User: The target is a WXG100 family type VII secretion target from Mycobacterium.

Target sequence: MSFPFTIAEVEKANFDALTQAAGQVGSHLRAMQQQLKVGQEALERLRGGWEGQASDAAVARVGRTLEKQQRIVDALQRVQKALSENGSELSATRAGILRGVEHSGQQGWQVGRDGGLSAQQGRVLDRLAKMSPVTALKLQQVAATKSLNIKRQLADLDKYDRQLARQLREVVHDLEG

Starting binder: MDTKRKWTKVAKEAADIFEEALEEFDPNDSDDKKKKKDSSKGFSYQDALDRLMRFLKEWAKDA

Predicted structure:
């Protein structure tokens, strides 16, 4: 189990790099697929024009190479999909977290590293809480609700992080090294 | 020239894309290359992506 992410870590993260990598891989996938097609056509010519034991051995070797290349293409397609889908969710969740932090700050809250809220010292919420125990209690309830919303989004971020990691590991496992 | 050589080049270029993505999550060290990741663990996908990149580079040599 990994530790939850802090607000500072969320602020530093660049999840758009994941979706950009997915787009760039897509271009390479098209080139790889074209090369596979060329190789498959060459294999068919080899089968159609050759007789004998040496020809059979050459055909088998080419076939094994194309099978390996096809497996890599399939793996990269899975990677592209994982990066695109999870990268988009990570980026959207990050934006939601940071928007919530900014809105809370504008309302007079300070958001701690784990998403906990407290009144900014010396500001309007802090002064109100110190003037009345009833107001302090109400402000604590508001803080808890807002903190829960931020913490739920931090948990969503952790979920997408782990999902992406799992999907990438599955690709490696299926390729077997 | 042949399909295997073109394949190896394209597979290596794909792996380089993943390596660049990993570097964008470590802004302290574009020049130094000192990867002391003992105290500040990144997101879990970073380690997985690094392992995938290494594996793809090995496949590129054999394909």
């Amino acid at each position: 189990m990994s530790f939850p992410f802090t607000i500072a870590e969320v602020e530093k993260a660049n999840f758009d790099a994941l979706t950009q990598a997915a787009g760039q891989v897509g271009s390479h996938l098209r080139a790889m697929q074209q090369q596979l097609k060329v190789g498959q056509e060459a294999l068919e010519r080899l089968r159609g024009g050759w007789e004998g034991q040496a020809s059979d051995a050459a055909v088998a070797r080419v076939g094994r190479t194309l099978e390996k290349q096809q497996r890599i293409v399939d793996a990269l397609q899975r990677v592209q999909k994982a990066l695109s889908e999870n990268g988009s969710e990570l980026s959207a969740t990050r934006a939601g977290i940071l928007r919530g932090v900014e809105h809370s700050g504008q309302q007079g809250w300070q958001v701690g590293r784990d998403g906990g809220l407290s009144a900014q010292q010396g500001r309007v919420l802090d002064r109100l809480a110190k003037m009345s125990p009833v107001t302090a209690l109400k402000l604590q309830q508001v803080a808890a609700t807002k903190s829960l919303n931020i913490k739920r989004q931090l948990a969503d971020l952790d979920k997408y992080d782990r999902q992406l990691a799992r999907q990438l590991r599955e690709v490696v496992h299926d390729l077997e090294g | 020239m042949d399909t295997k050589r073109k394949w190896t080049k394209v597979a290596k270029e794909a792996a380089d894309i993943f390596e660049e993505a990993l570097e964008e999550f470590d802004p302290n060290d574009s020049d130094d290359k000192k990867k002391k990741k003992d105290s500040s663990k990144g997101f879990s996908y970073q380690d997985a992506l690094d392992r995938l990149m290494r594996f793809l580079k090995e496949w590129a040599k054999d394909a």

All structures and binding effects here are computed predictions, and none is a measurement.

The binder's W59, in helix 3, rests against target I72. Relative to the starting design, would W59→A be expected to raise or lower binding?

Reply: Lower it, most likely. The mutant has no reliable predicted placement on the target. Alanine is probably too short to cover the hydrophobic I72 as tryptophan does.

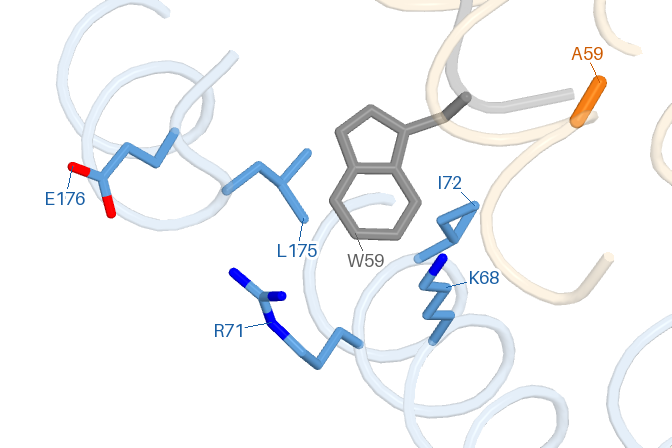
W59→A near target I72 and L175, with the old side chain gray, the new one orange and target residues blue. Dashes in these pictures mark polar contacts in a single prediction; some don't hold up in repeat predictions, and the text doesn't count them.

User: Binder W7, in helix 1, touches target M32, Q69 and V73, while L49, in helix 3, touches target L168. With W7→H/L49→I, should we expect improvement?

Reply: No, expect a decline, with no clear binding arrangement. Histidine offers less nonpolar surface, and isoleucine branches closer to the backbone. Either mutation could be responsible.

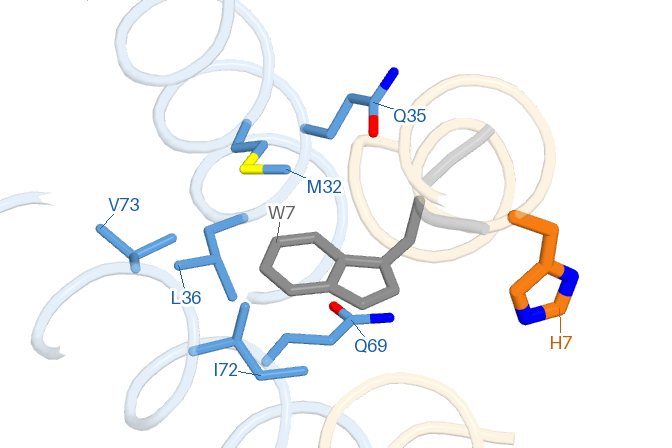
W7→H beside target M32, Q69 and V73.

User: Binder F18, in helix 1, meets target V25, L76, V79 and L83. Does predicted binding go down after F18→I?

Reply: Yes, it goes down, and the docking becomes uncertain. Isoleucine suits hydrophobic surroundings, but it probably cannot span this patch as the ring does.

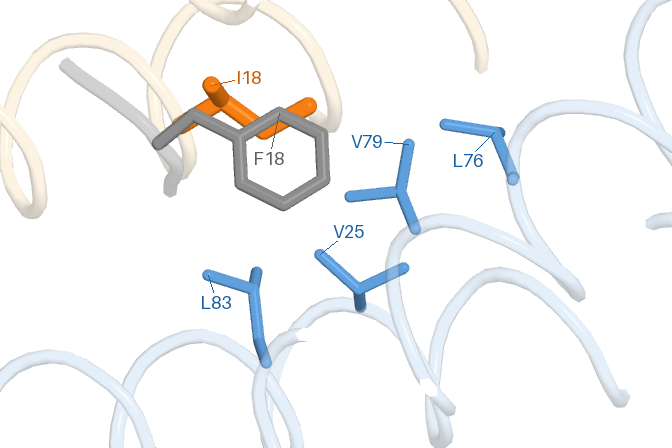
F18→I among target V25, L76, V79 and L83.

User: A63, the binder's last residue, has no lasting contact with the target. What would you anticipate from A63→L?

Reply: A decline in predicted binding. No dependable complex emerges, and with no contact to lose at this position, the cause is unclear.

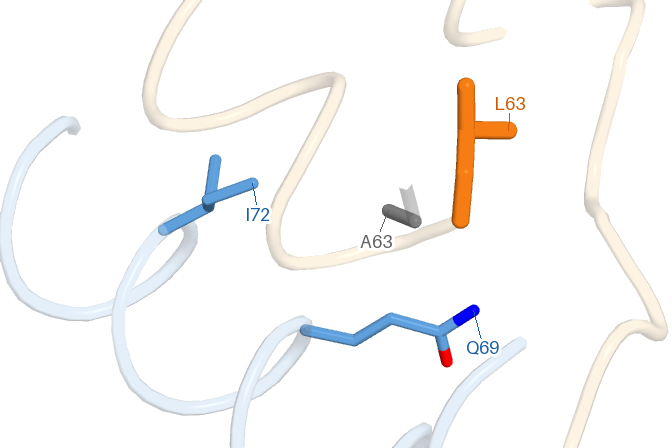
A63→L with target Q69 and I72.

User: Binder A21, in helix 1, grazes target A17 and A21. The binder's loop residue F43 lies against target F5, A13, F15 and D161. Does A21→L/F43→A make the binder less sticky?

Reply: Yes, it is predicted to be less sticky, and its placement is unresolved. Losing F43 plausibly uncovers the target's aromatic patch, but leucine might also crowd position 21.

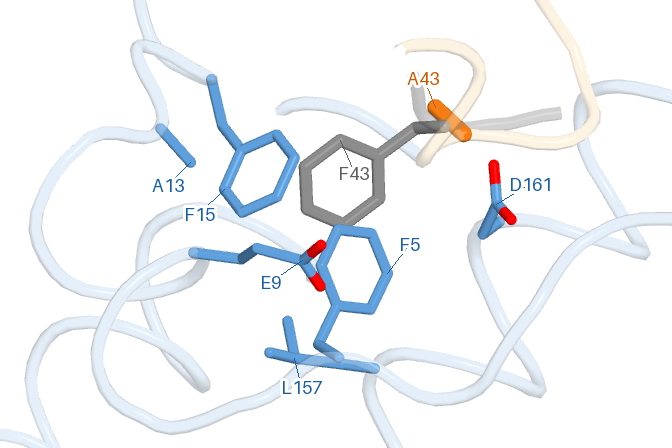
F43→A near target F5, A13, F15 and D161.

User: Binder Y45, in helix 3, contacts target F15, L18 and L164, with a backbone hydrogen bond to D161. Would Y45→L be expected to raise or lower binding?

Reply: Lower it, most likely. The modelled binder finds no convincing position. Leucine could keep a backbone bond, so the loss may lie in the flat ring or its polar group.

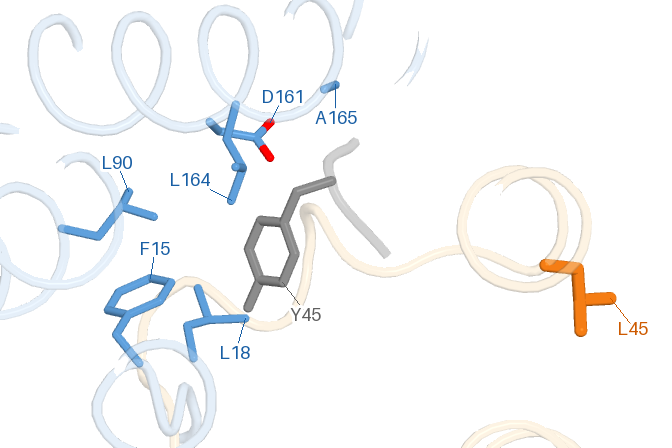
Y45→L beside target F15, L18, D161 and L164.

User: If we introduce Y45→W at that same site, should we expect the binder to improve?

Reply: No, expect a decline, again without a trustworthy structure. An aromatic ring alone seems insufficient, and tryptophan may be too bulky here.

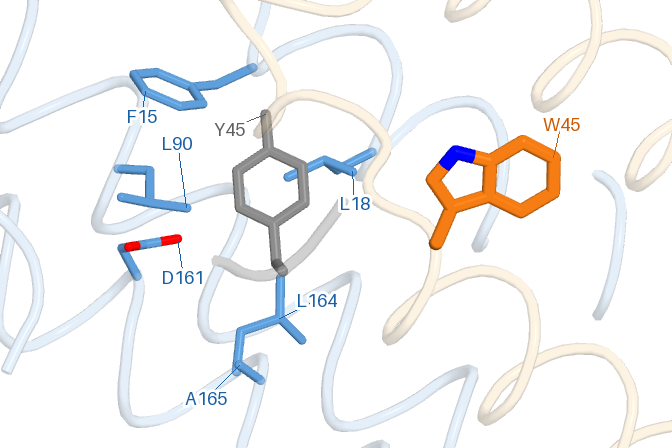
Y45→W beside target F15, L18, D161 and L164.

User: Neither binder A11, in helix 1, nor A63 keeps a contact with the target. Does predicted binding go down after A11→Y/A63→H?

Reply: Yes, it goes down, and how the chains meet is unclear. Tyrosine might crowd its neighbors, but the contacts offer no explanation, and the two mutations cannot be separated.

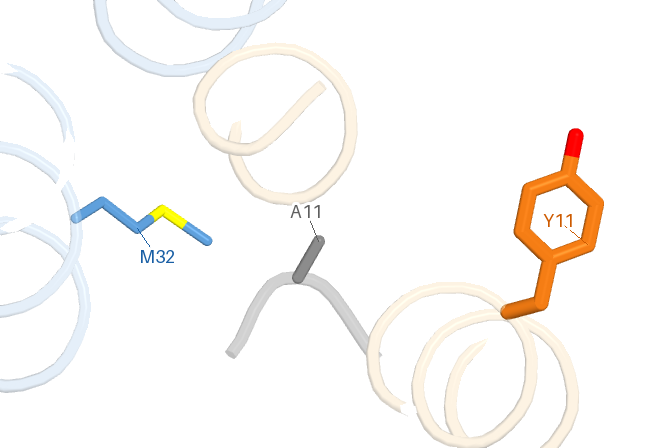
A11→Y near target M32.

User: Binder K36, in helix 2, also has no persistent target contact. What would you anticipate from K36→A?

Reply: A large predicted improvement, so this mutant replaces the starting design as the running best. A36 makes no regular contact either, leaving the gain unexplained by the interface. Alanine favors helices and removes a charge from a lysine-rich stretch, so it may steady the binder's own fold.

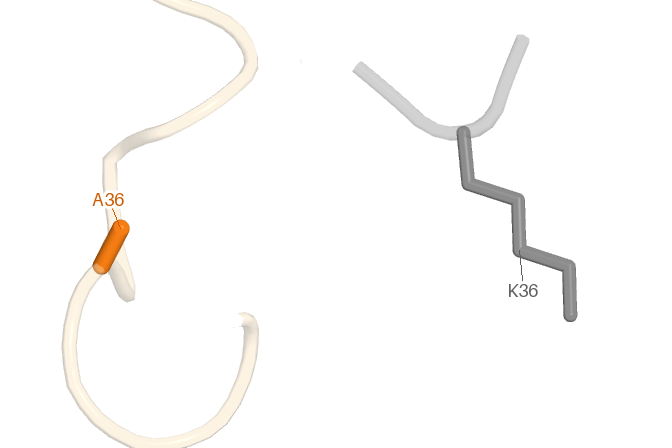
K36→A, with no target residue close enough to be drawn.

User: Binder K6, in helix 1, brushes target Q35, and F55, in helix 3, lies against target L175 and E176. Does K6→D/F55→V make the running best less sticky?

Reply: Yes, far less sticky by prediction, with no well-defined complex. Valine probably covers less of L175, and both new residues are poor helix formers. Their separate effects are unknown.

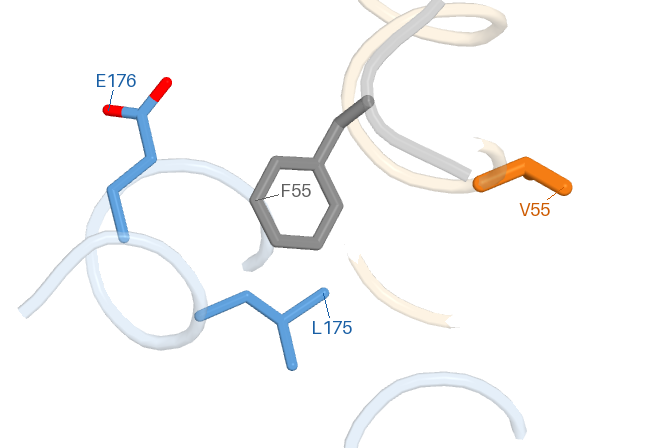
F55→V beside target L175 and E176.

User: Binder F43 covers target F5, A13, F15 and D161, and binder S44 hydrogen-bonds to D161 through both backbone and side chain. Would F43→I/S44→E be expected to raise or lower binding?

Reply: Lower it sharply, most likely. The binder has no secure predicted position. Glutamate would put a negative charge beside D161 in place of a hydrogen-bond donor, while isoleucine gives up the aromatic ring. Either could hurt.

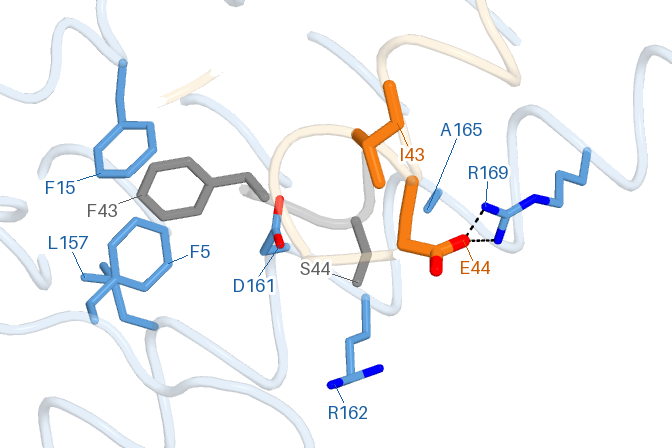
F43→I/S44→E near target F5, F15 and D161.

User: Binder K6 only skims target Q35, while Y45 sits against target F15, L18 and L164 and bonds to D161 through its backbone. With K6→F/Y45→H, should we expect improvement?

Reply: Yes, a large improvement is expected, and both mutations join K36→A in the running best. F6 lies against target A31, M32 and Q35. H45 touches L18, L164 and A165, and it keeps the backbone bond to D161 while adding a side-chain hydrogen bond to it. A compact polar ring may fit where leucine and tryptophan do not, and F6 adds nonpolar contact, but neither mutation can be credited alone.

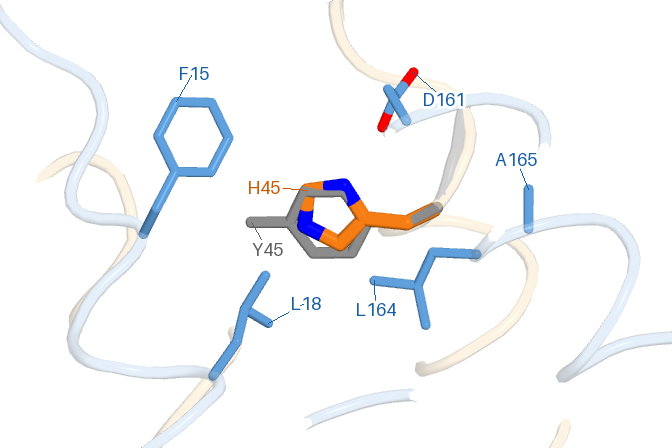
Y45→H among target F15, L18, D161, L164 and A165.

User: In the binder's helix 1, A14 lightly contacts target L76, and L22 has no consistent target contact. Does predicted binding go down after A14→K/L22→I?

Reply: Yes, steeply, and the binder shifts. K14 meets target Q69, while I22 stays out of contact. Binder W7 picks up target L46 and V62, and F18 picks up M32, but F6 loses A31, M32 and Q35. The shift may reflect a lack of room for lysine, though L22→I could contribute.

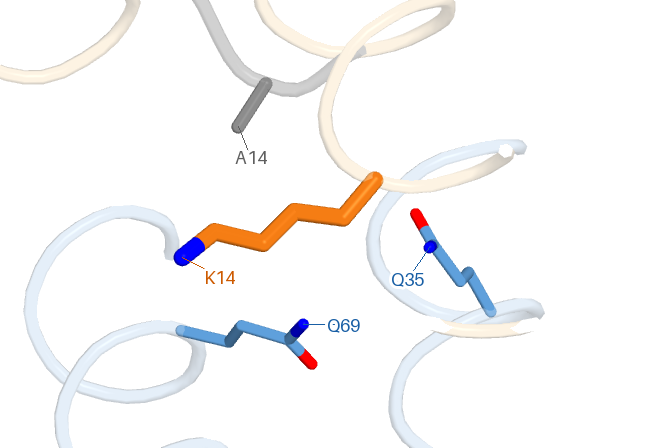
A14→K with target Q35 and Q69.

User: In the running best, W7 contacts target M32, Q35, L36, Q69 and V73 and hydrogen-bonds to Q69. What would you anticipate from W7→N?

Reply: A large predicted decline, with the docking left in doubt. Asparagine can form hydrogen bonds, but it probably cannot replace the broad ring that bridges two target helices.

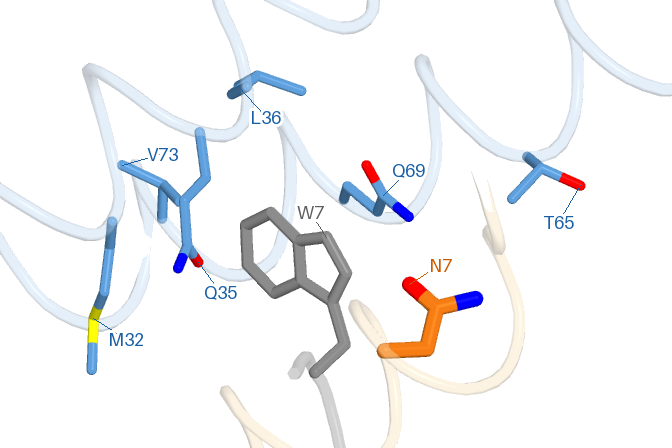
W7→N among target M32, Q35, L36, Q69 and V73.

User: Back at binder A14, just within reach of target L76, does A14→K alone make the binder less sticky?

Reply: Yes, it is predicted to be much less sticky, with no credible placement. This mutation is therefore damaging even without L22→I. A long, charged side chain likely fits poorly in a tight space facing leucine.

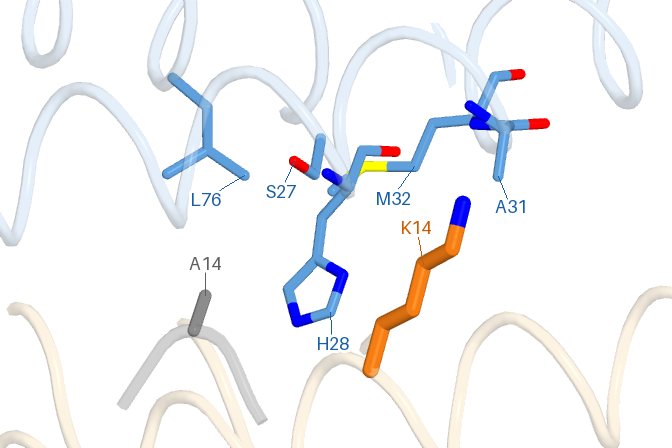
A14→K near target H28, M32 and L76.

User: Binder F6 leans on target A31, M32 and Q35. Relative to the running best, would F6→Y be expected to raise or lower binding?

Reply: Neither; it would likely leave binding about unchanged, so F6 stays. Y6 retains only Q35. Elsewhere, binder W59 gains target K68, and E13 no longer rests against target H28. Position 6 seems to tolerate either ring, and its A31 and M32 contacts may be dispensable.

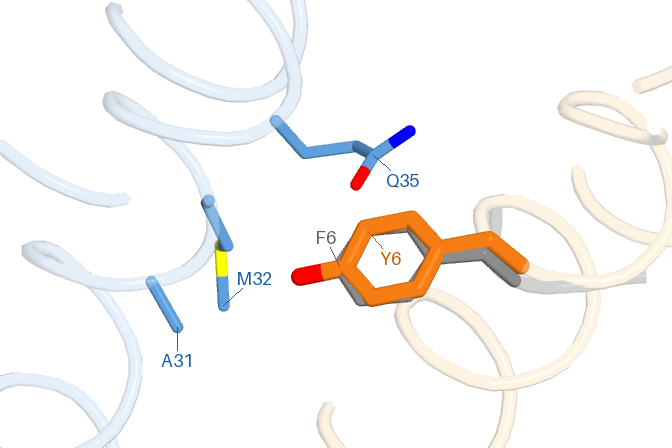
F6→Y beside target A31, M32 and Q35.

User: Binder E13, in helix 1, touches target H28 and hydrogen-bonds to it. If we introduce E13→H, should we expect improvement?

Reply: No, expect a large decline. H13 still touches H28 and still hydrogen-bonds to it, so the contacts do not account for the drop. Glutamate's negative charge may suit H28 better, or may stabilize the binder's own helix.

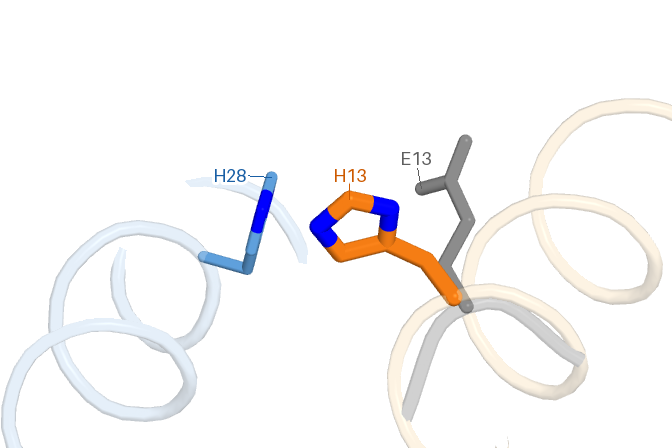
E13→H beside target H28.

User: Binder F6 contacts target A31, M32 and Q35, and F18 sits among target V25, L76, V79 and L83. Does predicted binding go down after F6→H/F18→W?

Reply: Yes, it falls a long way, and no reliable arrangement is found. Tryptophan may overfill a site that isoleucine seems to underfill, but the more polar histidine at position 6 could share the blame.

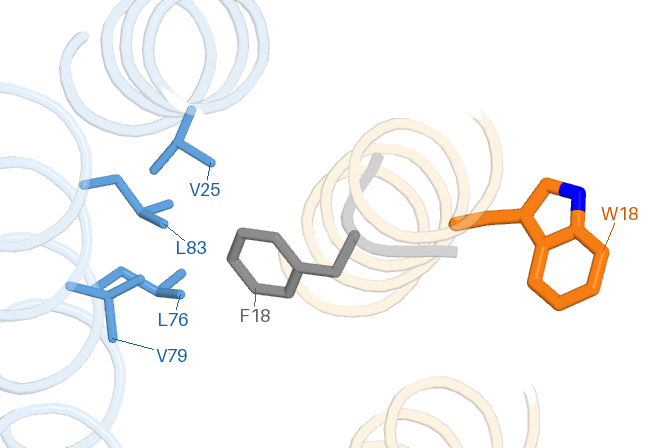
F18→W among target V25, L76, V79 and L83.

User: Binder A63 still has no regular target contact. What would you anticipate from A63→L in the current running best?

Reply: Essentially no predicted change, so A63 stays. L63 makes no lasting contact, although binder L56 now touches target I72. The same mutation lowers predicted binding in the starting design, so its effect seems to depend on the rest of the binder.

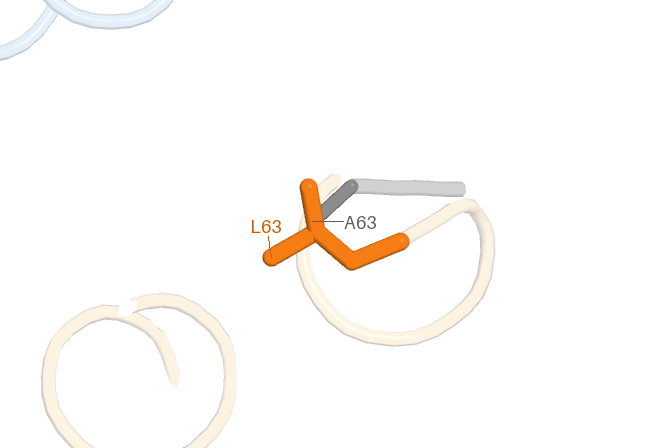
A63→L, with no target residue close enough to be drawn.

User: Which design is best overall, and what does this target want from a binder?

Reply: The best carries K6→F/K36→A/Y45→H. It has a confidently modelled interface and is predicted to bind far better than the starting design.

Final binder: MDTKRFWTKVAKEAADIFEEALEEFDPNDSDDKKKAKDSSKGFSHQDALDRLMRFLKEWAKDA

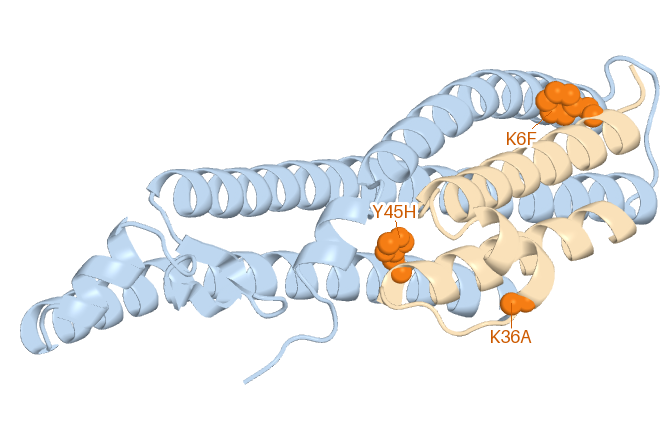
The whole final complex, with the target pale blue, the binder pale orange and the side chains that differ from the start as orange spheres.

The predictions favor well-fitted aromatic side chains along binder helices 1 and 3. They favor tryptophan at 7 against target M32, Q69 and V73, phenylalanine at 18 in the patch formed by V25, L76, V79 and L83, and tryptophan at 59 over I72. Binder F43, against target F5 and F15, and F55, against L175, also look worth keeping, though they are changed only in double mutants. Position 6, near target Q35, accepts phenylalanine or tyrosine.

For polar contacts, the predictions favor binder E13 facing target H28, and S44 and H45 hydrogen-bonding to target D161, with H45's benefit seen only alongside F6. They also favor a small residue at binder position 14 and alanine at 36, away from the interface.

They argue against shrinking the aromatic anchors, against leucine or tryptophan at 45, lysine at 14 and histidine at 13, and, less certainly, against tryptophan at 18 or a negative charge beside target D161.